# A minibinder against an archaeal signal transduction protein

The target was a signal transduction protein from a Thermoprotei archaeon, possibly a single domain of it: MKLPVMVREVMTPTIVSVDASASVKDAANLMLEKGIGSVIVMEGEKPVGIMTERDILKRVVVKGLDPATTKVKEVMSSPLVTVKADTYIVDASRIMAEKNIRRLLVVEDSKAVGIVTEKDLLRALNSYLALGLKI

The starting design was a minibinder of 64 residues: DEELTEAQKAILEILGFLMERRGINPDEFRELFDAFFDDEEEFIELAQELVDELEPYADDDDYQ

Backbone model:
């Protein structure tokens, strides 16, 4: 049996998002306000990408672009990589490794329900190992 | 079963991913786990030590 920990158990179960036409500055301020390293980029109700702190550093700051006038859709990471909420965390880690990404959008019944990150996986391992269960 | 259990394999796979993200070659720790392959308590202790060592990097200069 695989490690019996699923993404829904460890994910952040809320979506923090900005519209695709929002500025990079607006996305950065939201990240700071919520204490998070990424936001989902939406076109209407459809998630279309992700904007991360690394995207801001790499694609805006280093390039000398103005965060106040640069739109998130111009510099975001797309397309989104997703997993189902009932995915085992080992499989989620495998996807992150294969795609060289640190976060996955979690979907349930075709609806975005959360975000799972590397930090969530580390925390999940810490909690599981602390239980002292037979492995 | 003389080999790693499915749970042990999953734990090592996740740890390997987290180590690689930090620039640590997971093979550097393979011999440690090989030594305690069939000792579940020692396996857990080694895995926990690695988790504790990796935890400071979860929030530092690591970029997405």
């Amino acid at each position: 049996m695989k490690l019996p920990v699923m993404v829904r158990e460890v994910m952040t179960p809320t979506i923090v998002s900005v519209d695709a036409s929002a500025s990079v500055k607006d996305a950065a301020n939201l990240m700071l306000e919520k204490g998070i390293g990424s936001v989902i980029v939406m076109e209407g109700e459809k998630p279309v990408g992700i904007m991360t702190e690394r995207d801001i550093l790499k694609r805006v700051v280093v390039k000398g672009l103005d965060p106040a006038t640069t739109k998130v859709k111009e510099v975001m990471s797309s397309p989104l990589v997703t997993v189902k909420a009932d995915t085992y965390i080992v499989d989620a880690s495998r996807i992150m490794a294969e795609k060289n990404i640190r976060r996955l959008l979690v979907v349930e019944d075709s609806k975005a329900v959360g975000i799972v990150t590397e930090k969530d996986l580390l925390r999940a391992l810490n909690s599981y190992l602390a239980l002292g269960l037979k492995i | 079963d003389e080999e790693l259990t499915e749970a042990q394999k999953a734990i090592l796979e996740i740890l390997g991913f987290l180590m690689e993200r930090r620039g640590i070659n997971p093979d550097e720790f393979r011999e440690l786990f090989d030594a305690f392959f069939d000792d579940e308590e020692e396996f857990i202790e080694l895995a926990q030590e690695l988790v504790d060592e990796l935890e400071p990097y979860a929030d530092d200069d690591d970029y997405q």

The site lay mainly on two target helices, one bearing Ile89, Val90 and Ala97, the other Glu118, Leu122 and Leu125. The binder presented its helices 1 and 3 to this surface, and its C-terminal tail reached toward target Arg54. All structures and binding effects described here were computed by a model, and none is an experimental finding.

Each step altered the best design so far, called the incumbent, and a variant replaced it only by coming out ahead.

## The ends of the contact helices

Step 1 put tyrosine in place of binder Arg21, in helix 1, and the variant came out far behind in the prediction. The arginine had formed a salt bridge with target Glu118 and a hydrogen bond to target Asn100, despite the like charge of target Arg102 nearby. The variant could not be placed reliably on the target. Tyrosine has neither the charge nor the flexible reach of arginine, which probably mattered here.

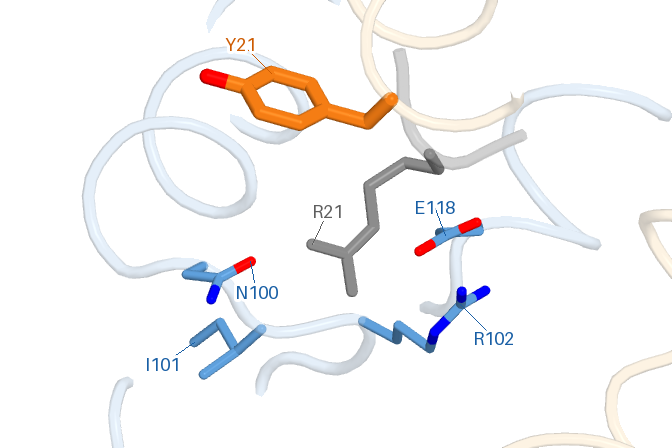
Tyrosine in place of Arg21, laid onto the earlier pose near target Asn100, Arg102 and Glu118, with the old side chain gray, the new one orange and target residues blue. Each close-up shows one of several predicted models, with close polar atoms joined by dashes; the text counts only contacts that most of the models share.

In step 2, methionine in place of binder Glu40, in helix 3, was predicted to weaken binding greatly. The glutamate had rested against target Lys134 and Ile135, whereas the variant had no dependable binding position. An acid may have suited the neighboring lysine, although no salt bridge had been modelled.

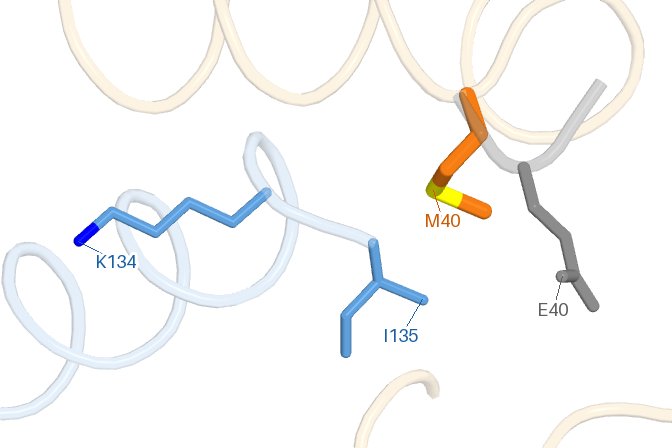
Methionine in place of Glu40, with target Lys134 and Ile135.

Step 3 introduced tyrosine in place of binder Glu6, at the start of helix 1, for a predicted loss. The glutamate had touched only target Met1, and the variant's position on the target was uncertain. That peripheral contact did little to explain the result.

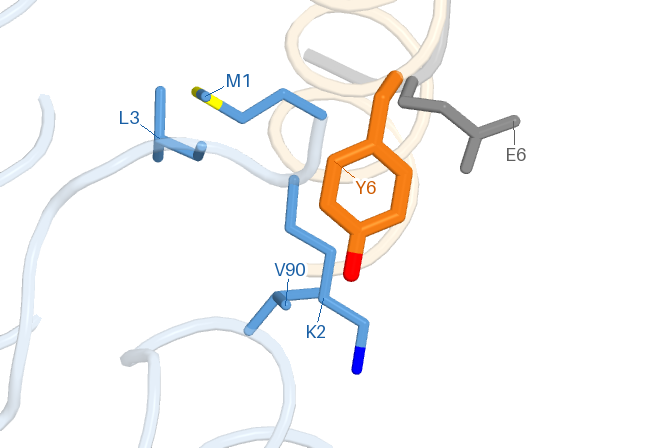
Tyrosine in place of Glu6, laid onto the earlier pose near target Met1, Lys2, Leu3 and Val90.

Step 4 combined glutamate in place of binder Leu15 with lysine in place of Glu40, and the modelled interaction got much weaker. No convincing complex emerged. Leu15, in helix 1, had lain against target Leu125, a poor partner for a charged group, while the new lysine would have brought positive charge toward target Lys134. Either change could have been responsible.

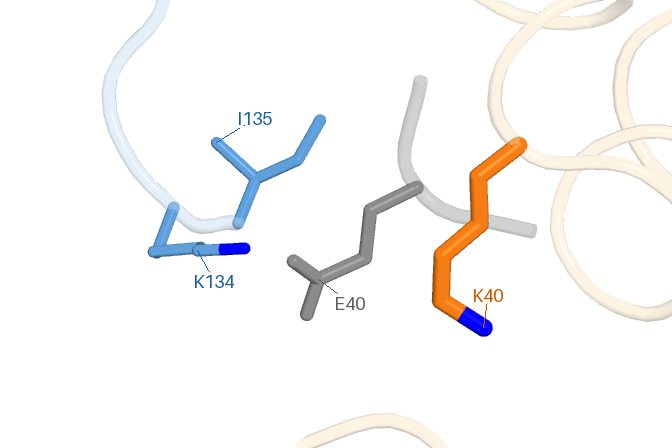
Lysine in place of Glu40, laid onto the earlier pose beside target Lys134 and Ile135.

## The tail and the face of helix 1

With methionine in place of binder Glu55, step 5 came out ahead in the prediction and supplied a new incumbent. In the loop after helix 3, the glutamate had only grazed target Leu122 and Asn126. Methionine settled against Leu122, plausibly because a flexible nonpolar chain covers a leucine better than a carboxylate does. Helix 1 also adjusted, with binder Ala10 exchanging target Val90 for Leu3.

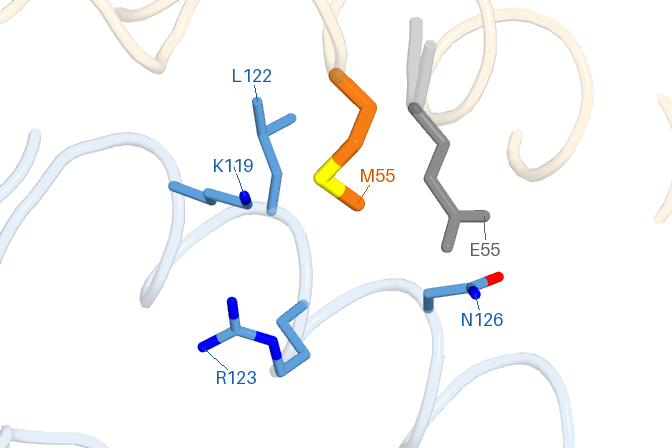
Methionine in place of Glu55, with target Lys119, Leu122, Arg123 and Asn126.

Step 6 brought valine in place of binder Ile14 and tryptophan in place of Tyr63, for a large predicted gain. Both changes joined Met55 in the incumbent. In helix 1, the smaller valine kept the isoleucine's contacts with target Ile89, Val90 and Leu125 and added Leu3, perhaps by letting the helix seat more snugly.

In the tail, Tyr63 had by then been lying against target Ile50, Ser77 and Arg103. Tryptophan rested instead on target Arg54, and a broad aromatic ring is a good partner for arginine. The gain could not be divided between the two changes.

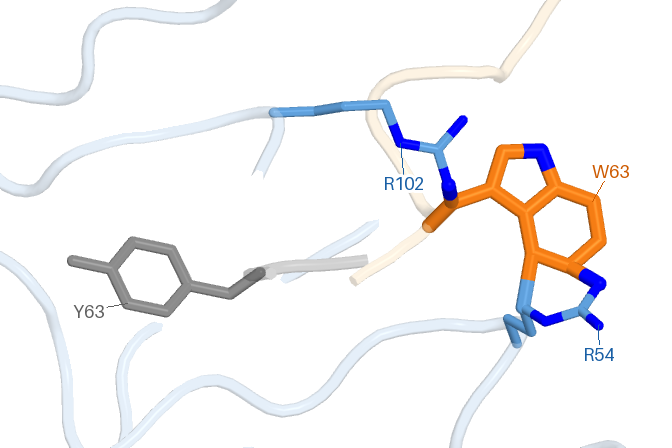
Tryptophan in place of Tyr63, with the old binder laid onto the new pose near target Arg54 and Arg102.

Asparagine in place of binder Phe17 and arginine in place of Gln48 made up step 7, which fell far behind in the prediction. The phenylalanine, in helix 1, had covered target Val90, Ser93, Arg94 and Ala97. Asparagine made a hydrogen bond to Ser93 but left Val90 and Ala97. In helix 3, arginine kept the glutamine's contact with target Leu129. The lost ring was the likelier cause, though this pair alone could not establish it.

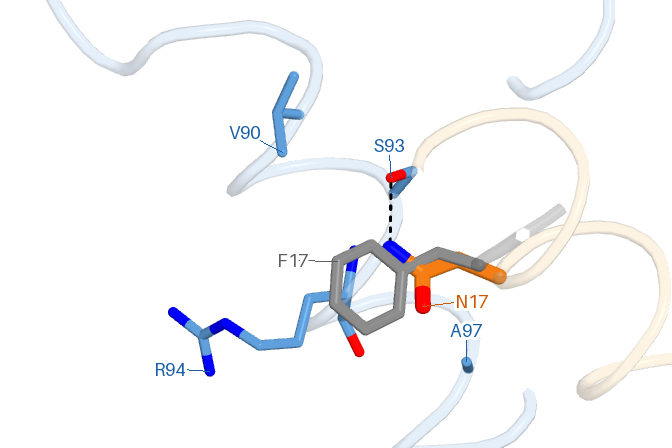
Asparagine in place of Phe17, with target Val90, Ser93, Arg94 and Ala97.

## The middle of the helical surface

Step 8 paired isoleucine in place of binder Leu12 with threonine in place of Val51, and was predicted to weaken binding sharply. Neither residue at position 12, in helix 1, had a lasting target contact. In helix 3, threonine kept the valine's contacts with target Leu122 and Asn126 but lost Leu125, while binder Val14 parted from target Leu3 and Ile89. A hydroxyl may have suited the leucines poorly, or the branched isoleucine may have disturbed helix 1.

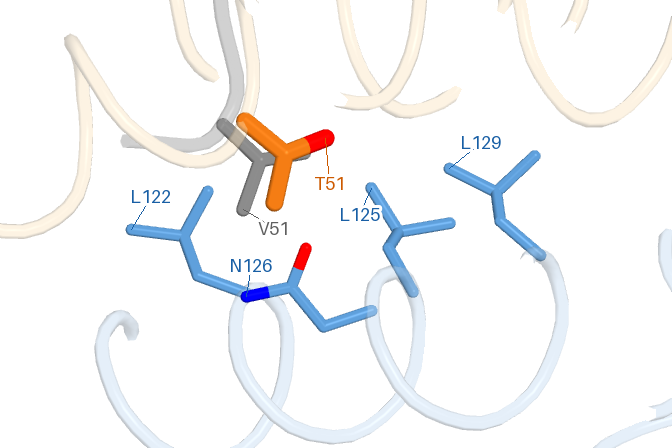
Threonine in place of Val51, with target Leu122, Leu125, Asn126 and Leu129.

In step 9, glutamine in place of binder Leu18 produced a large predicted loss. From helix 1, the leucine had fitted against target Ser93, Leu121 and Leu122. Glutamine hydrogen-bonded to Ser93 and touched target Glu118 but abandoned both leucines, and binder Val14 again lost target Leu3 and Ile89. The new polar bond apparently could not repay the lost hydrophobic packing.

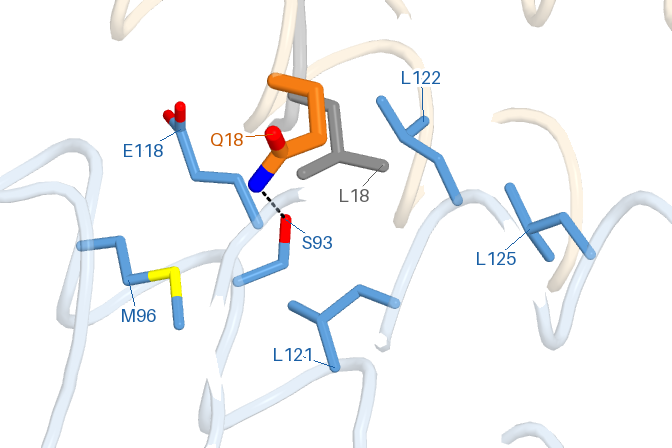
Glutamine in place of Leu18, with target Ser93, Glu118, Leu121 and Leu122.

Step 10 joined asparagine in place of binder Phe17 to threonine in place of Val51, and the modelled interaction got weaker. As before, asparagine traded target Val90 and Ala97 for a hydrogen bond to Ser93, and threonine lost target Leu125. The loss was milder than in steps 7 and 8, so the effects did not simply add. A salt bridge from binder Glu13 to target Arg94 and a hydrogen bond from binder Asp52 to target Asn126 may have cushioned it.

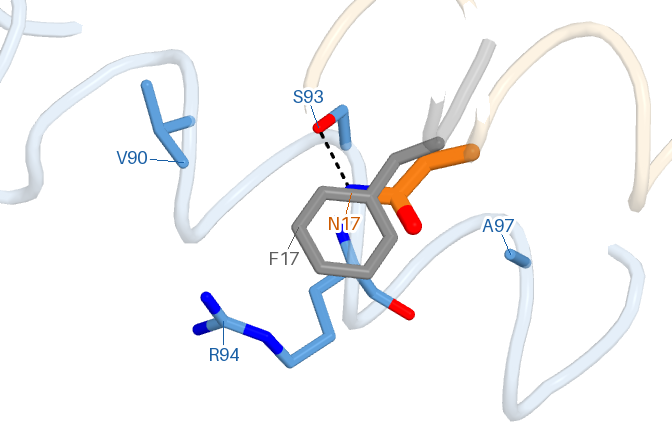
Asparagine in place of Phe17, with target Val90, Ser93, Arg94 and Ala97.

## The borders of the site

Tyrosine in place of binder Glu13, together with lysine in place of Arg22, left step 11 far behind in the prediction. Both positions lay in helix 1, where Glu13 had touched target Val90 and Arg22 had formed a salt bridge with target Glu118. The model found no trustworthy arrangement for the variant. Lysine kept the charge but has a shorter reach, and tyrosine removed an acid near target Arg94; neither effect was isolated.

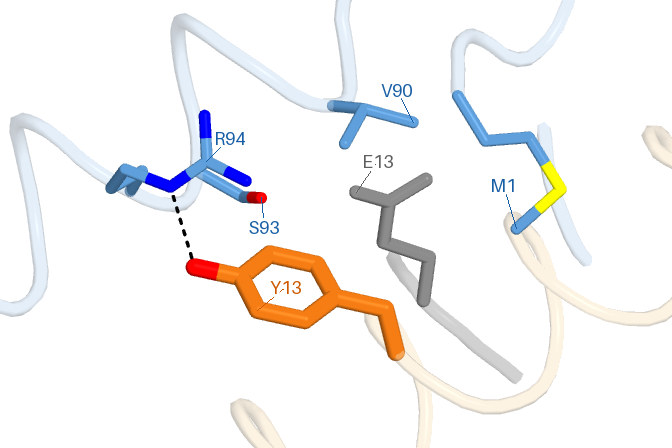
Tyrosine in place of Glu13, laid onto the earlier pose near target Val90, Ser93 and Arg94.

Step 12 placed tyrosine at both binder Ile44 and Trp63, with a large predicted loss. Ile44, in helix 3, had nestled against target Leu129, Gly132 and Leu133, and the bulkier ring lost Gly132. Tyrosine in the tail only brushed target Arg54. Although this undid one change from step 6, the accompanying change left tryptophan's own contribution unsettled.

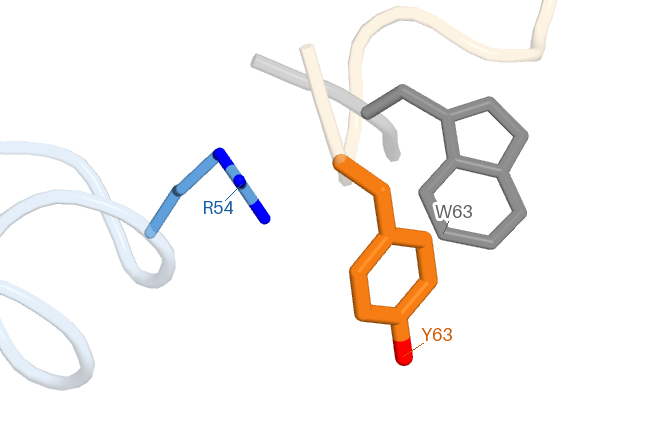
Tyrosine in place of Trp63, with the old binder laid onto the new pose beside target Arg54.

Glycine in place of binder Ala10, in step 13, was predicted to weaken binding. The alanine's methyl group had met target Leu3, which glycine scarcely reached, and binder Val14 lost Leu3 as well. Glycine also tends to destabilize helices, so both packing and the firmness of helix 1 may have suffered.

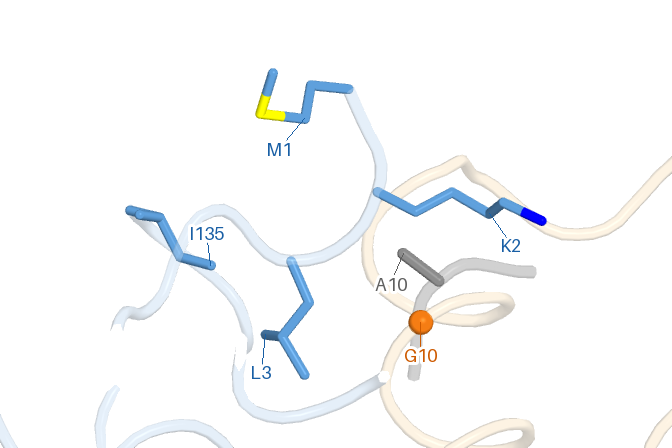
Glycine in place of Ala10, with target Met1, Lys2, Leu3 and Ile135.

Step 14, glutamate in place of binder Asp62, came out about level in the prediction, and the incumbent stayed. This tail aspartate had skimmed target Thr52, Arg54 and Arg103, and glutamate merely skimmed target Glu53. With the charge preserved and so little contact, the extra length seemed immaterial.

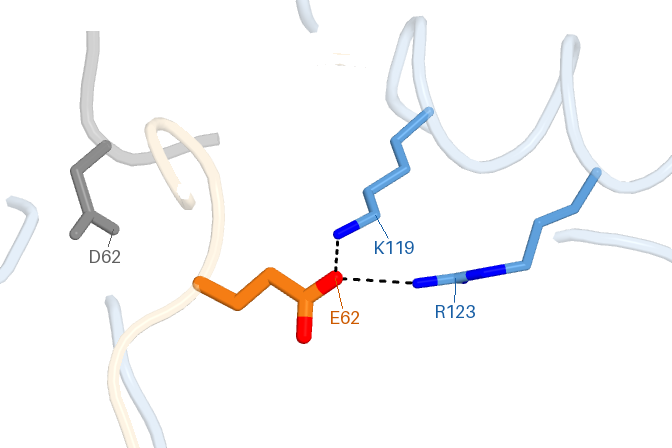
Glutamate in place of Asp62, with the old binder laid onto the new pose and target Lys119 and Arg123 shown.

In step 15, arginine in place of binder Gln48 left predicted binding essentially unchanged. Arginine preserved the contact with target Leu129 and added a hydrogen bond to target Asn126, which brought no evident benefit. The change was not kept, but its neutrality pointed to position 17 as the source of the loss in step 7.

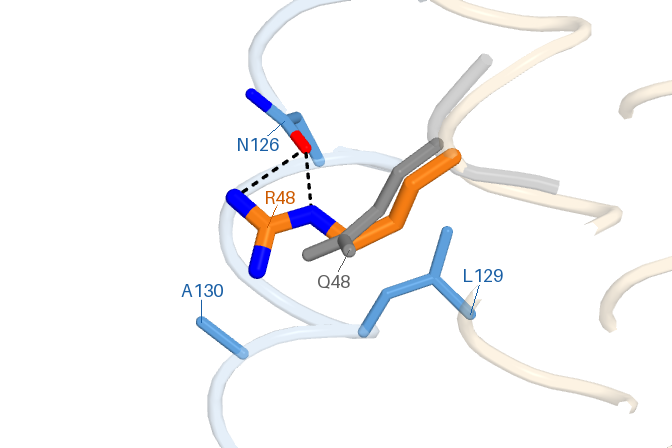
Arginine in place of Gln48, with target Asn126, Leu129 and Ala130.

## Helix 1, helix 3 and the acidic tail

Step 16 used alanine in place of binder Leu15 and tryptophan in place of Arg21, and the modelled interaction weakened greatly. The variant's placement was unreliable. Alanine shortened the side chain that had met target Leu125. Tryptophan removed an arginine that had stretched across target Met96 and Ala97 and bonded to Asn100 and Glu118. This agreed with step 1 in suggesting that a ring could not replace that charge, although the alanine may have contributed.

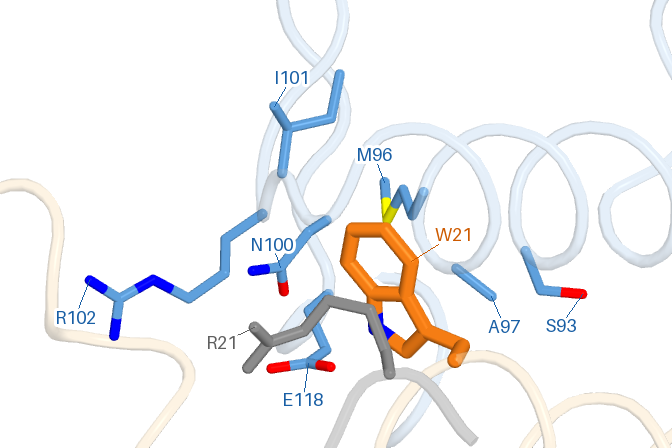
Tryptophan in place of Arg21, laid onto the earlier pose near target Met96, Ala97, Asn100, Arg102 and Glu118.

Step 17 tested asparagine in place of binder Phe17 alone, and gave a large predicted loss. The hydrogen bond to target Ser93 appeared again, while contact with target Val90 and Ala97 disappeared and binder Val14 lost target Leu3 and Ile89. This change was therefore sufficient for a loss, probably because a small amide could not cover the surface beneath the ring.

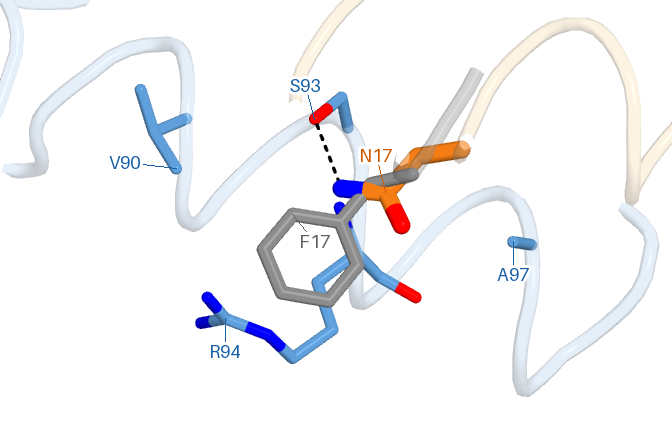
Asparagine in place of Phe17, with target Val90, Ser93, Arg94 and Ala97.

Asparagine in place of binder Asp61 made no appreciable difference to the prediction in step 18 and was not adopted. The aspartate had hardly reached target Arg103. Asparagine lay against target Gly37, and binder Trp63 moved from target Arg54 to Glu53. The tail apparently tolerated more than one arrangement.

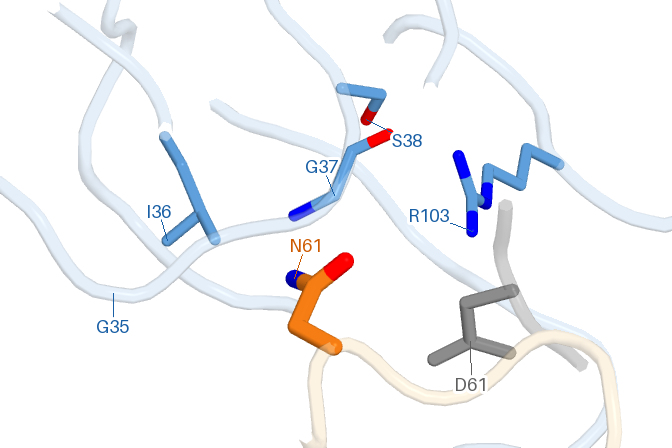
Asparagine in place of Asp61, with the old binder laid onto the new pose near target Gly37, Ser38 and Arg103.

With threonine in place of binder Ile44 and serine in place of Asp62, step 19 came out far behind in the prediction. Threonine held target Leu129 but lost Gly132 and Leu133, while serine, like the aspartate, made only glancing contact with target Arg54. A new salt bridge from binder Asp61 to target Arg103 did not rescue the variant. Reduced packing at position 44 was the more plausible cause, but it was not tested separately.

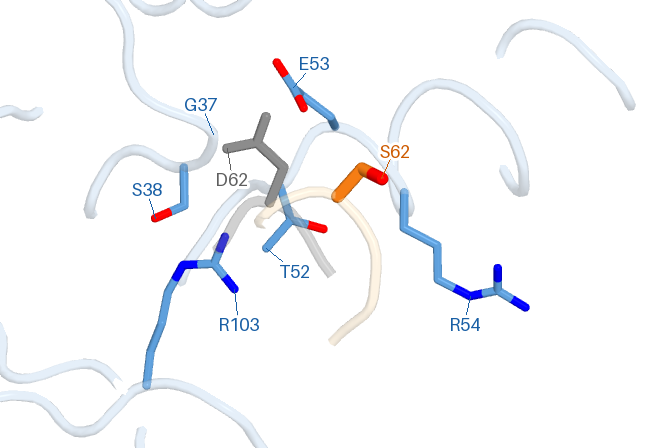
Serine in place of Asp62, with target Thr52, Glu53, Arg54 and Arg103.

## The interface as a whole

The best design was the incumbent from step 6, carrying Val14, Met55 and Trp63. It had a confidently modelled interface and stood far ahead of the start in the prediction.

Its sequence was: DEELTEAQKAILEVLGFLMERRGINPDEFRELFDAFFDDEEEFIELAQELVDELMPYADDDDWQ

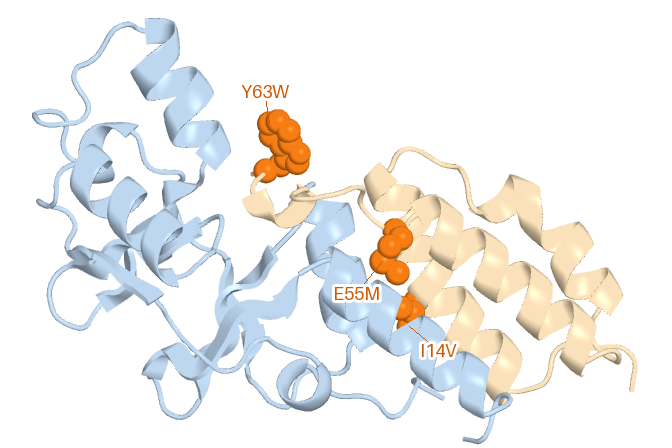
The final complex, with the target pale blue, the binder pale orange and the side chains that differ from the start as orange spheres.

The predictions favored a hydrophobic face on helix 1 with a charged end. The best-supported binder residues were Phe17 over target Val90 and Ala97, Leu18 against target Leu121 and Leu122, Ala10 beside target Leu3, and Arg21 reaching target Glu118 and Asn100. After helix 3, they favored nonpolar Met55 against target Leu122.

Binder Val14 and Trp63 were supported as a pair. The evidence for Leu15, Ile44, Val51, Glu13 and Arg22 also came from combined changes and was less certain. Glu40 was preferred to methionine, while positions 48, 61 and 62 each tolerated a polar substitution.

The predictions disfavored aromatic rings at binder positions 6 and 21, glycine at position 10 and, most consistently, amides at positions 17 and 18. On this surface, they favored preserving nonpolar packing over gaining a hydrogen bond to target Ser93.